Antibody Fv edits against ribosomal protein uL23

The target was large ribosomal subunit protein uL23 from Syntrophus aciditrophicus.

Target sequence: MTELHQIVKRMLVTEKSTLEKDEKNKYYFEVDRRANKIEIRKAVERLLKVTVDDVHVINIKGKKKRTGRIIGKRRDWKKAVVTLAQGNTIDIYHGV

Starting Fv, numbered sequentially along each chain: VH: EVQLVESGGGVVQPGGSLRLSCAASGFTFSNHAMHWVRQAPGKGLEWVSVIKINPNNKYYADSVKGRFSISRDDSKNSLYLQMNSLRTEDTALYYCAKGLTLVVFGFLITNMVIDVWGQGTTVTVSS VL: QSVLTQPPSASGTPGQRVTISCSGSSSSLERRYVNWYQQLPGTAPKLLIYSDDDRPSGVPDRFSGSKSGTSASLAISGLQSEDEADYYCAATLSNGNLVFGGGTKLTVL

Co-folded model of the target and the binder:
Amino acid sequence: MTELHQIVKRMLVTEKSTLEKDEKNKYYFEVDRRANKIEIRKAVERLLKVTVDDVHVINIKGKKKRTGRIIGKRRDWKKAVVTLAQGNTIDIYHGV
Amino acid sequence: EVQLVESGGGVVQPGGSLRLSCAASGFTFSNHAMHWVRQAPGKGLEWVSVIKINPNNKYYADSVKGRFSISRDDSKNSLYLQMNSLRTEDTALYYCAKGLTLVVFGFLITNMVIDVWGQGTTVTVSS
Amino acid sequence: QSVLTQPPSASGTPGQRVTISCSGSSSSLERRYVNWYQQLPGTAPKLLIYSDDDRPSGVPDRFSGSKSGTSASLAISGLQSEDEADYYCAATLSNGNLVFGGGTKLTVL
């Protein structure tokens, strides 16, 4: 059983994620590859003390890379698109 | 010490207007959502409005939507409530209230938890 | 009338455990955090419990919160005379509006 506090690894901030945050209150996270939607929802809710309306998961295949004649592969990972209920927001921390 | 001091209450006739102010101190005002909550004499709490860190992000109770306007001035650490088309049922003690803000993963998280309340300013709407 | 329903009153004697319920629906309490506020007579409300079961600094551990399905509970153990107050539950609706329950007047006998 995956520990819930290990499920949410980091928040992903890109130009696309910023637009969806502003327009639809959607936030992108890198999550544990083994986590399902229910576990991700609970982890986000507990860690951030926010209410989650929806979770969508996307499995991302690692890209192949070449180092000389050796072909390796970066690790597969999982992305979660999390919709927060209205009234709940996440903003980049700006210091005082 | 967090302090919230409301002002601008008074007696007004139905159809009139009042503007409430709240002076905030003891915290970084711009990092917090701010609320107005009211309590009619002898009655329970009724949430009125919130303005989030982004001042264009506002919500209103159905009972006041279209009549009340919340705003903030972060440079003055001040919260405002413009109340128009007042009705007798708007008679209440109006509280300024500070939203809880969390810092997680280096981000500011705002939710709808209220953690500090002012003492309130009284609004009476009567003929 | 209120989206969140609380009993209008509750009572207990010092030392007892008292619970105050807050009932809602799938749209009001299911998958929504519940907060609890204490209002002592003649004073502004104070945050007592947030996010179902978290206790702010300075709130005694004899206050606890829980939630199951569409119902939340505030429990007060070791009841004391200073616990006589009005207690409100609160939650955020899907439209982003905050709502309070109707309140429960707790009397310590």
């Amino acid at each position: 059983m995956t520990e819930l506090h290990q499920i949410v690894k980091r928040m992903l901030v890109t130009e696309k994620s910023t637009l969806e945050k502003d327009e639809k209150n959607k936030y992108y996270f890198e999550v544990d590859r083994r986590a399902n939607k229910i576990e991700i929802r609970k982890a986000v809710e507990r860690l951030l003390k926010v209410t989650v309306d929806d979770v969508h998961v996307i499995n991302i295949k690692g890209k192949k890379k070449r180092t000389g004649r050796i072909i390796g592969k970066r690790r597969d990972w999982k992305k979660a698109v999390v919709t927060l209920a209205q009234g709940n927001t996440i903003d980049i921390y700006h210091g005082v | 010490e967090v302090q919230l001091v409301e002002s601008g209450g008074g007696v007004v006739q139905p159809g009139g207007s009042l503007r409430l102010s709240c002076a905030a101190s003891g915290f970084t005002f711009s990092n917090h959502a701010m609320h107005w909550v009211r309590q009619a004499p002898g009655k329970g709490l009724e949430w009125v409005s919130v303005i989030k860190i982004n001042p264009n992000n506002k919500y209103y109770a159905d009972s006041v939507k279209g009549r009340f306007s919340i705003s903030r001035d972060d440079s003055k650490n001040s919260l405002y409530l413009q109340m128009n088309s007042l009705r007798t049922e708007d008679t209440a003690l109006y509280y300024c209230a500070k939203g809880l803000t969390l810092v997680v993963f280096g981000f500011l998280i705002t939710n709808m938890v209220i953690d500090v309340w002012g003492q309130g300013t009284t609004v009476t709407v009567s003929s | 009338q209120s989206v969140l329903t609380q009993p209008p009153s509750a009572s207990g004697t010092p030392g007892q455990r008292v619970t105050i319920s807050c009932s809602g629906s799938s749209s009001s309490l299911e998958r929504r955090y519940v907060n609890w506020y204490q209002q002592l007579p003649g004073t502004a409300p104070k945050l007592l419990i947030y996010s179902d079961d978290d206790r702010p600094s300075g709130v005694p551990d004899r206050f606890s919160g829980s939630k199951s399905g569409t119902s939340a509970s505030l429990a007060i153990s070791g009841l004391q005379s200073e616990d006589e107050a009005d207690y409100y539950c609160a939650a955020t609706l899907s439209n982003g509006n905050l709502v309070f329950g109707g309140g429960t007047k707790l009397t310590v006998l």

All structures and effects were computed rather than measured, with each effect resting on a prediction model's assessment of the interface.

Mutant 1. VH Y59M replaced a CDR-H2 tyrosine that lay against target Gln86. Computed binding went up, and the mutant became the parent. Met59 rested on the same glutamine, while VH Leu108 stopped packing against target Asp91. A flexible side chain may have fitted this target loop more easily, but the contacts did not explain the gain.

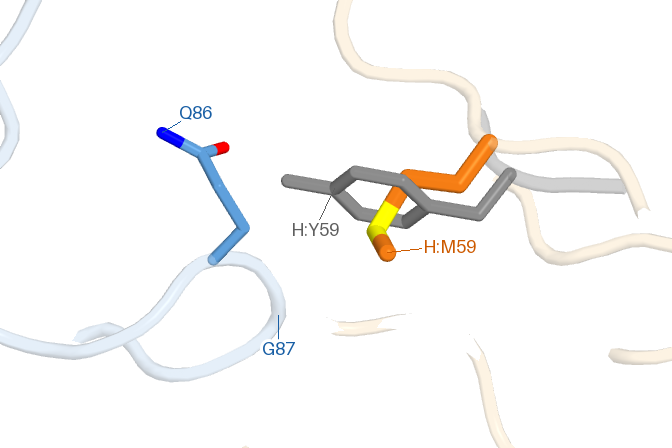
VH Y59M beside target Gln86 and Gly87, with the old side chain in gray, the new one in orange and target residues in blue. Each close-up shows one of several predicted models, with close polar atoms joined by dashes; only those that persist from model to model count as bonds in the text.

Mutant 2. VH F105Y added a hydroxyl to a CDR-H3 phenylalanine that had no consistent contact with the target. Predicted affinity increased, and the edit was carried forward. Tyr105 settled against Leu47 in a target helix, and VH Val104 lost its contact with target Leu48. The polar tip may have helped the ring sit at a partly exposed edge of this hydrophobic patch.

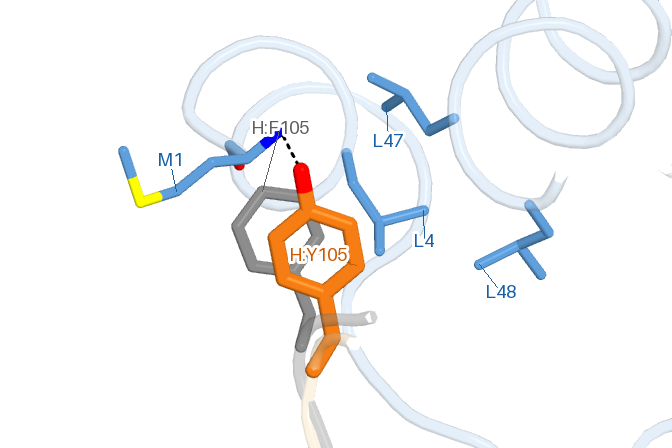
VH F105Y with target Met1, Leu4, Leu47 and Leu48.

Mutant 3. VH Y105N exchanged the ring resting on target Leu47 for a small amide. Computed binding stayed about level, and the parent was retained. Asn105 hydrogen-bonded to target His5, VH Val104 picked up target Leu47 and Leu48, and VH Phe107 lost target Ile92. The new bond and the neighboring valine probably compensated for the missing ring.

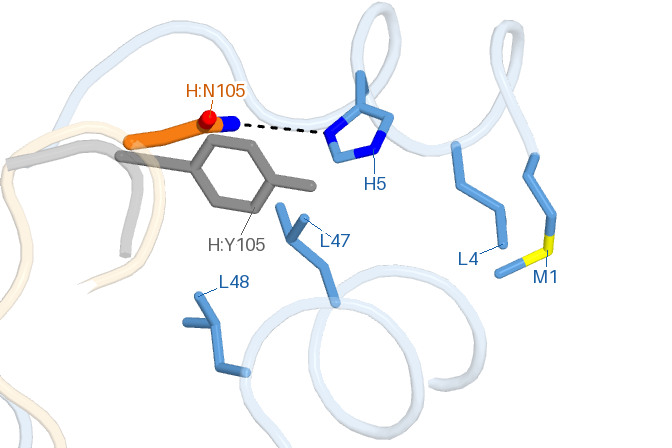
VH Y105N with target Leu4, His5, Leu47 and Leu48.

Mutant 4. VH L108G removed a side chain that touched target Tyr93, at a position whose backbone hydrogen-bonded to that of target Asp91. The mutant underperformed greatly in silico and was dropped. It could not be placed reliably on the target, so its contacts were unknown. Glycine may have both removed the packing and loosened the stretch of CDR-H3 that paired with the target strand.

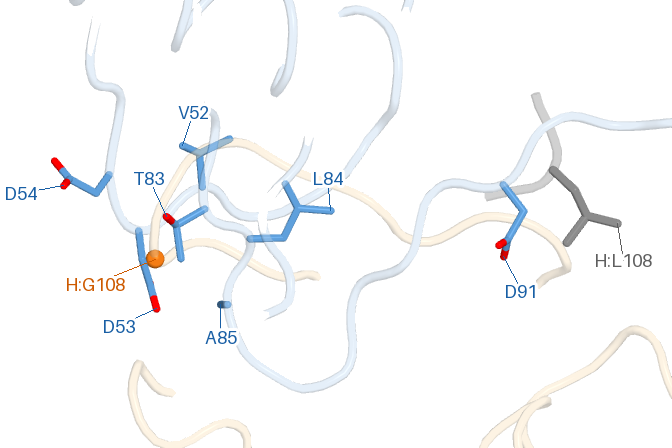
VH L108G laid onto the parent's pose, with target Val52, Asp53, Asp54, Thr83, Leu84, Ala85 and Asp91.

Mutant 5. VH I109Q put a polar residue in place of an isoleucine that contacted target Leu48 and Ile90. Predicted affinity decreased, so Ile109 stayed. Gln109 kept Ile90 and hydrogen-bonded to the target Lys49 backbone, but gave up Leu48. Other hydrogen bonds appeared, while several packing contacts vanished, including that of VH Leu102 with Lys49. The polar gains apparently did not repay the loss of a hydrophobic fit.

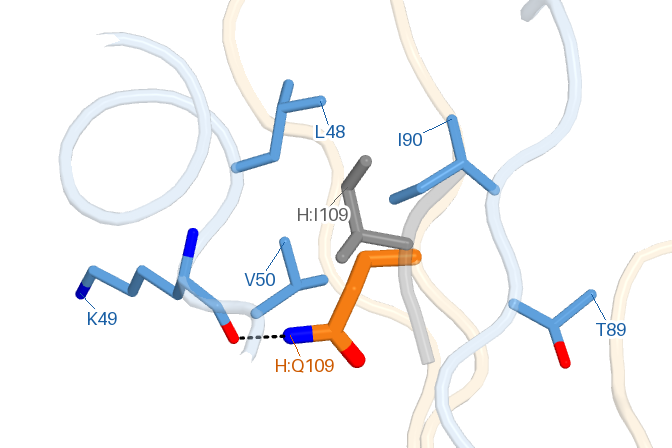
VH I109Q among target Leu48, Lys49, Val50, Thr89 and Ile90.

Mutant 6. VL R31Q neutralized a CDR-L1 arginine that sat near another positive charge, target Arg41. Predicted affinity was essentially unchanged, and the edit was not kept. Gln31 only grazed target Thr51. Any repulsion between the arginines was probably small, perhaps because solvent screened it.

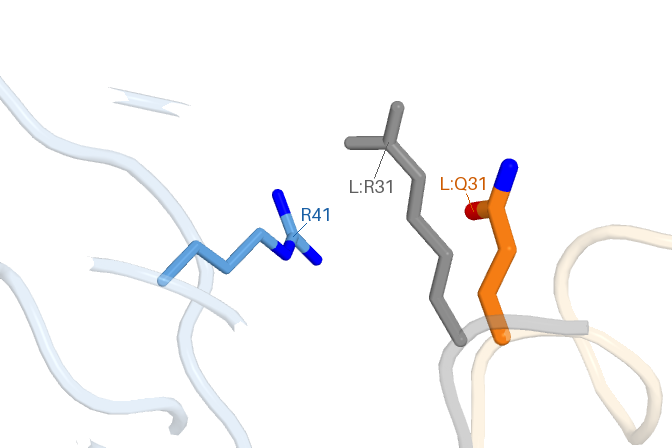
VL R31Q near target Arg41.

Mutant 7. VH N111E changed an asparagine that hydrogen-bonded to the backbone of target Lys49. Computed binding went down sharply, and the parent stood. No dependable binding geometry emerged. Glutamate is longer, charged and unable to donate a side-chain hydrogen bond, so it plausibly could not take over the amide's role against the target backbone.

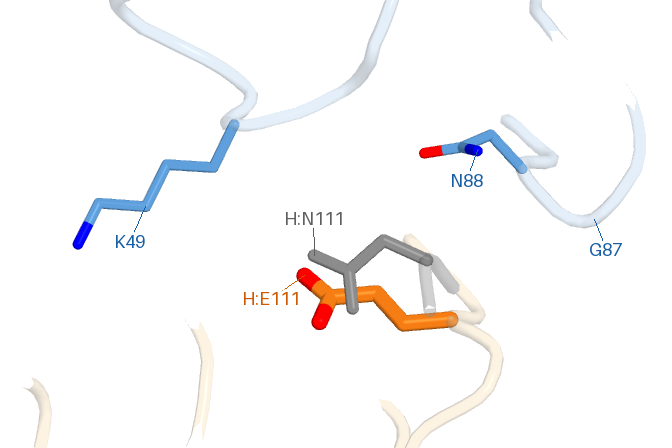
VH N111E with target Lys49, Gly87 and Asn88.

Mutant 8. VH L102Y enlarged a CDR-H3 leucine that leaned on target Lys49. The mutant roughly matched the parent in silico and was set aside. Tyr102 lay against target Leu48 and hydrogen-bonded to the backbones of Leu48 and Lys49, while VH Lys52 lost its bond to target Gly87. These gains and losses seemed to cancel.

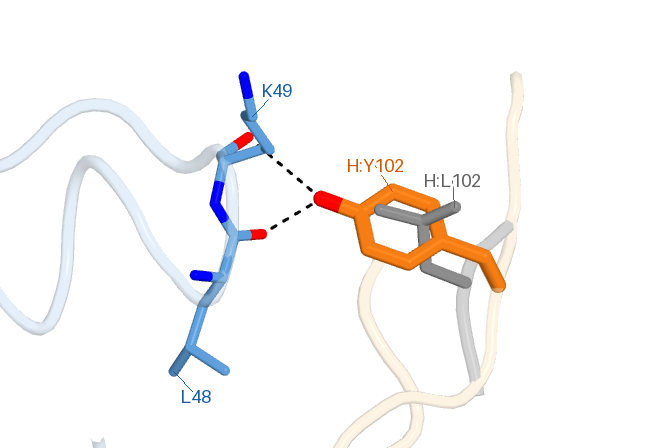
VH L102Y beside target Leu48 and Lys49.

Mutant 9. VH L102G deleted the same leucine side chain from its place against target Lys49. The edit was predicted to weaken binding and was discarded. Gly102 made no lasting target contact, although VH Val104 reached target Leu48 and VH Tyr105 bonded to target His5. Together with the tolerated tyrosine, this suggested that the position needed enough bulk to reach the target.

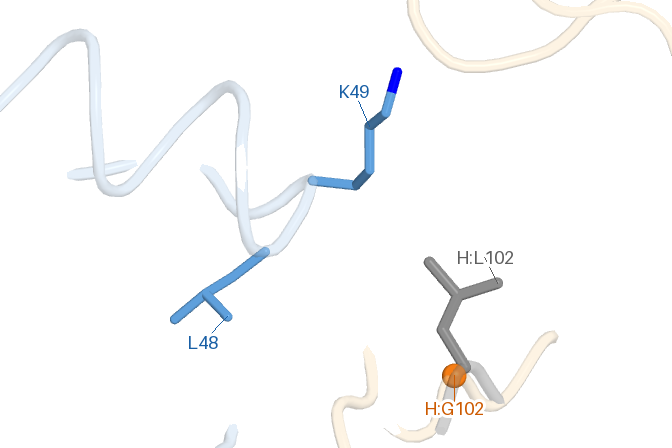
VH L102G beside target Leu48 and Lys49.

Mutant 10. VH L108I/VL S51V altered both chains. VH Leu108 had paired with the target Asp91 backbone and touched target Tyr93, while VL Ser51 in CDR-L2 had only brushed target Lys49. The mutant outperformed the parent in silico, and both edits were carried forward. Ile108 kept the leucine's contacts and added packing against Asp91, and Val51 made fuller contact with Lys49. Beta-branched isoleucine may have favored strand pairing, and valine may have suited the lysine's aliphatic stem, but neither edit was tested alone.

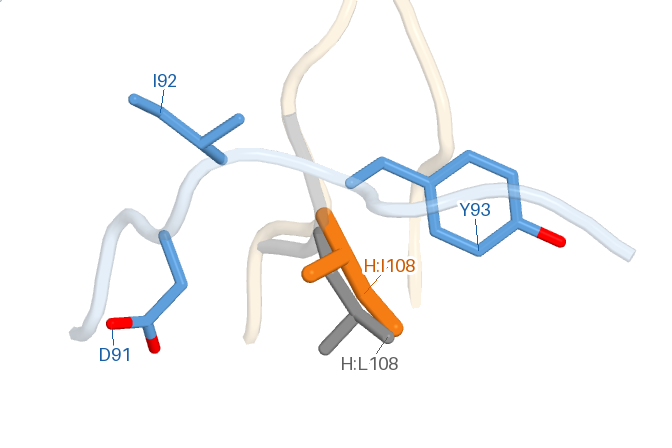
VH L108I with target Asp91, Ile92 and Tyr93.

Mutant 11. VH Y105F took the hydroxyl off a tyrosine that, in the new parent, contacted target Leu4, Leu47 and Leu48. Computed binding went down, and tyrosine was retained. Phe105 touched target His5 and Leu47 but neither of the other leucines. This agreed with mutants 2 and 3 in suggesting that a polar group mattered here, beyond any benefit from the ring.

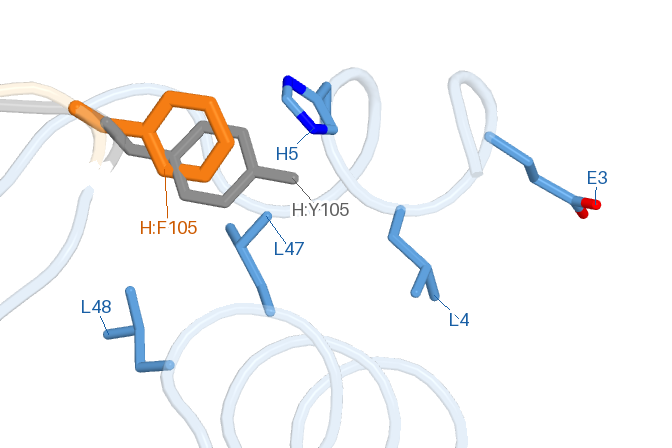
VH Y105F with target Leu4, His5, Leu47 and Leu48.

Mutant 12. VL V51D introduced a carboxylate where valine lay against target Lys49. Predicted affinity decreased steeply, and the edit was rejected. Asp51 made only marginal contact with the lysine and formed no salt bridge, and VL Tyr33 lost target Val50. VL Asp54 already paired with Lys49, so a second acid may have crowded the site with negative charge while sacrificing packing.

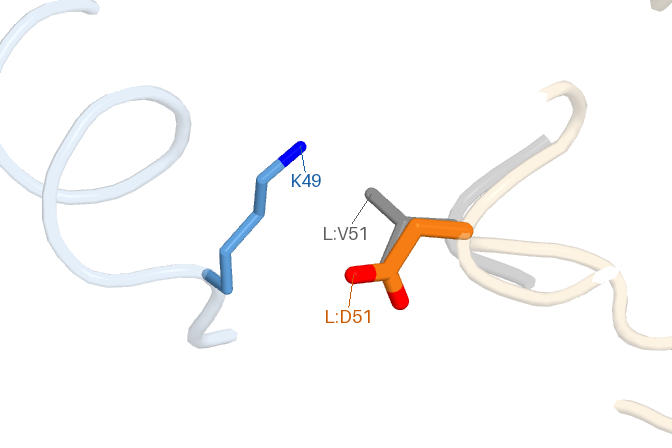
VL V51D beside target Lys49.

Mutant 13. VH L102S substituted a small polar residue for the leucine on target Lys49. This was predicted to weaken binding greatly, and Leu102 stayed. Ser102 had no persistent target contact, and VH Phe107 lost target Leu48. Like glycine, serine was probably too short. The contacts did not clearly explain its larger penalty, and the two edits were made in different parents.

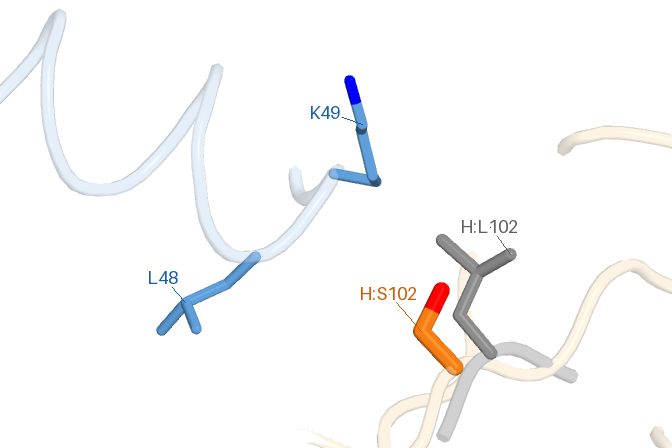
VH L102S beside target Leu48 and Lys49.

Mutant 14. VH Y105M/I108Y replaced the tyrosine covering target Leu4, Leu47 and Leu48 and the isoleucine lying along target Asp91 and Tyr93. Computed binding went down by a wide margin, and neither edit was kept. Met105 only skimmed target Lys9, Arg10 and Leu47, whereas Tyr108 preserved the backbone bond and both packing partners. VH Val104 gained target Leu48 as VH Phe107 lost it. Lost packing at VH position 105 was a plausible cause, but the edits could not be separated.

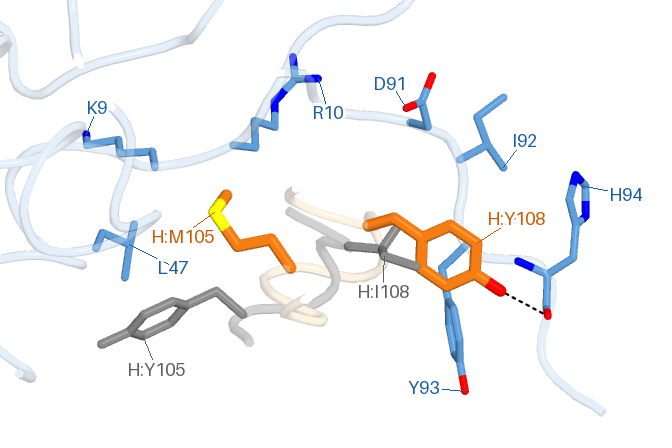
VH Y105M/I108Y with target Lys9, Arg10, Leu47, Asp91 and Tyr93.

Mutant 15. VH I108Y/VL Y33I again changed the isoleucine on target Asp91 and Tyr93, along with a CDR-L1 tyrosine that touched target Glu45 and Val50 and hydrogen-bonded to the Glu45 backbone. The mutant underperformed heavily in silico, leaving the parent in place. VH Tyr108 kept the backbone bond and Tyr93 but no longer packed against Asp91. VL Ile33 contacted target Glu45, Lys49 and Val50, trading the Glu45 bond for a backbone hydrogen bond with target Thr51. Contacts also shifted elsewhere, with VH Met59 leaving target Gln86. Appearing in both this mutant and the previous one made I108Y suspect, without isolating its effect.

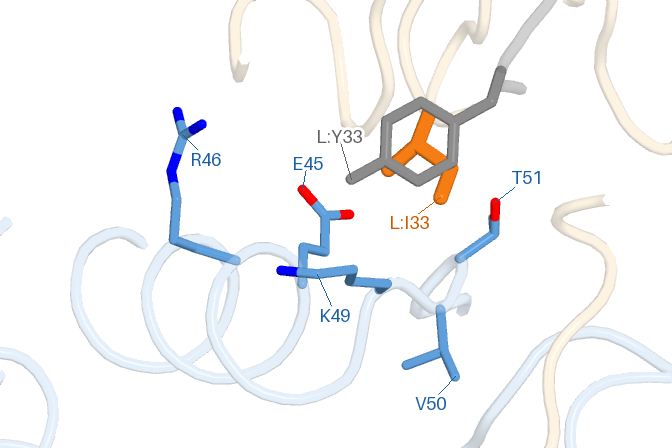
VL Y33I with target Glu45, Arg46, Lys49, Val50 and Thr51.

Mutant 16. VL N95D placed a charge on a CDR-L3 residue that scarcely reached target Gln86. Computed binding held roughly steady, and the parent was kept. Asp95 had the same glancing contact, suggesting that the position was too peripheral for this edit to matter.

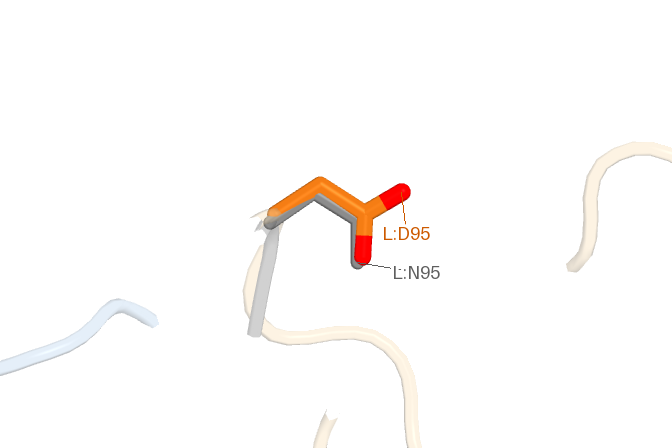
VL N95D, with no target residue close enough to be drawn.

The best design overall was mutant 10, which carried VH Y59M/F105Y/L108I and VL S51V. It far outperformed the starting Fv in silico, and its interface was predicted with confidence.

Final Fv: VH: EVQLVESGGGVVQPGGSLRLSCAASGFTFSNHAMHWVRQAPGKGLEWVSVIKINPNNKMYADSVKGRFSISRDDSKNSLYLQMNSLRTEDTALYYCAKGLTLVVYGFIITNMVIDVWGQGTTVTVSS VL: QSVLTQPPSASGTPGQRVTISCSGSSSSLERRYVNWYQQLPGTAPKLLIYVDDDRPSGVPDRFSGSKSGTSASLAISGLQSEDEADYYCAATLSNGNLVFGGGTKLTVL

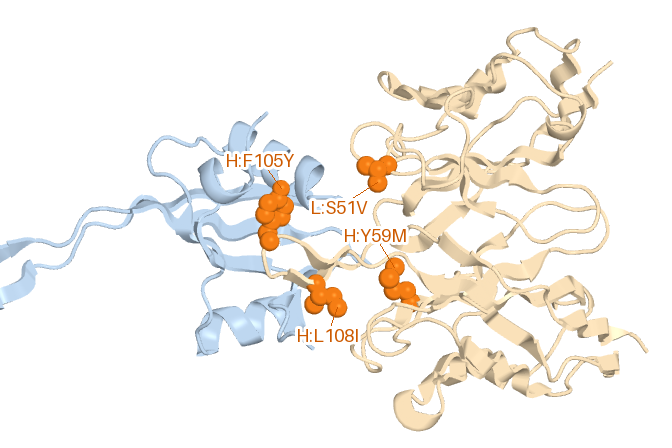
The whole final complex, with the target in pale blue, the binder in pale orange and side chains that differ from the start as orange spheres.

The predictions favored a CDR-H3 that ran alongside the target's last strand, with VH Gly106, Ile108 and Thr110 making backbone bonds to target Tyr93, Asp91 and Thr89. Hydrophobic VH Phe107 and Ile109 together covered target Met11, Leu48, Ile90 and Ile92. The preferred VH side chains were a branched aliphatic one at 108, one with a polar group at 105 (tyrosine, or asparagine where tested), and methionine over tyrosine at 59.

Target Lys49 was the other focus. The modelled interface favored surrounding it with a bulky residue at VH 102, a neutral hydrogen-bonding amide at VH 111, a small hydrophobic residue at VL 51 and a salt bridge from VL Asp54. Nearby, VL Tyr33 held target Glu45, and VL Arg32 paired with target Asp53.

The predictions argued against glycine or serine at VH 102, glycine at VH 108, glutamine at VH 109, and acids at VH 111 or VL 51, despite the neighboring target lysine. VH Met105, VH Tyr108 and VL Ile33 were disfavored in the combinations tried, while the charge edits at VL 31 and 95 made little computed difference.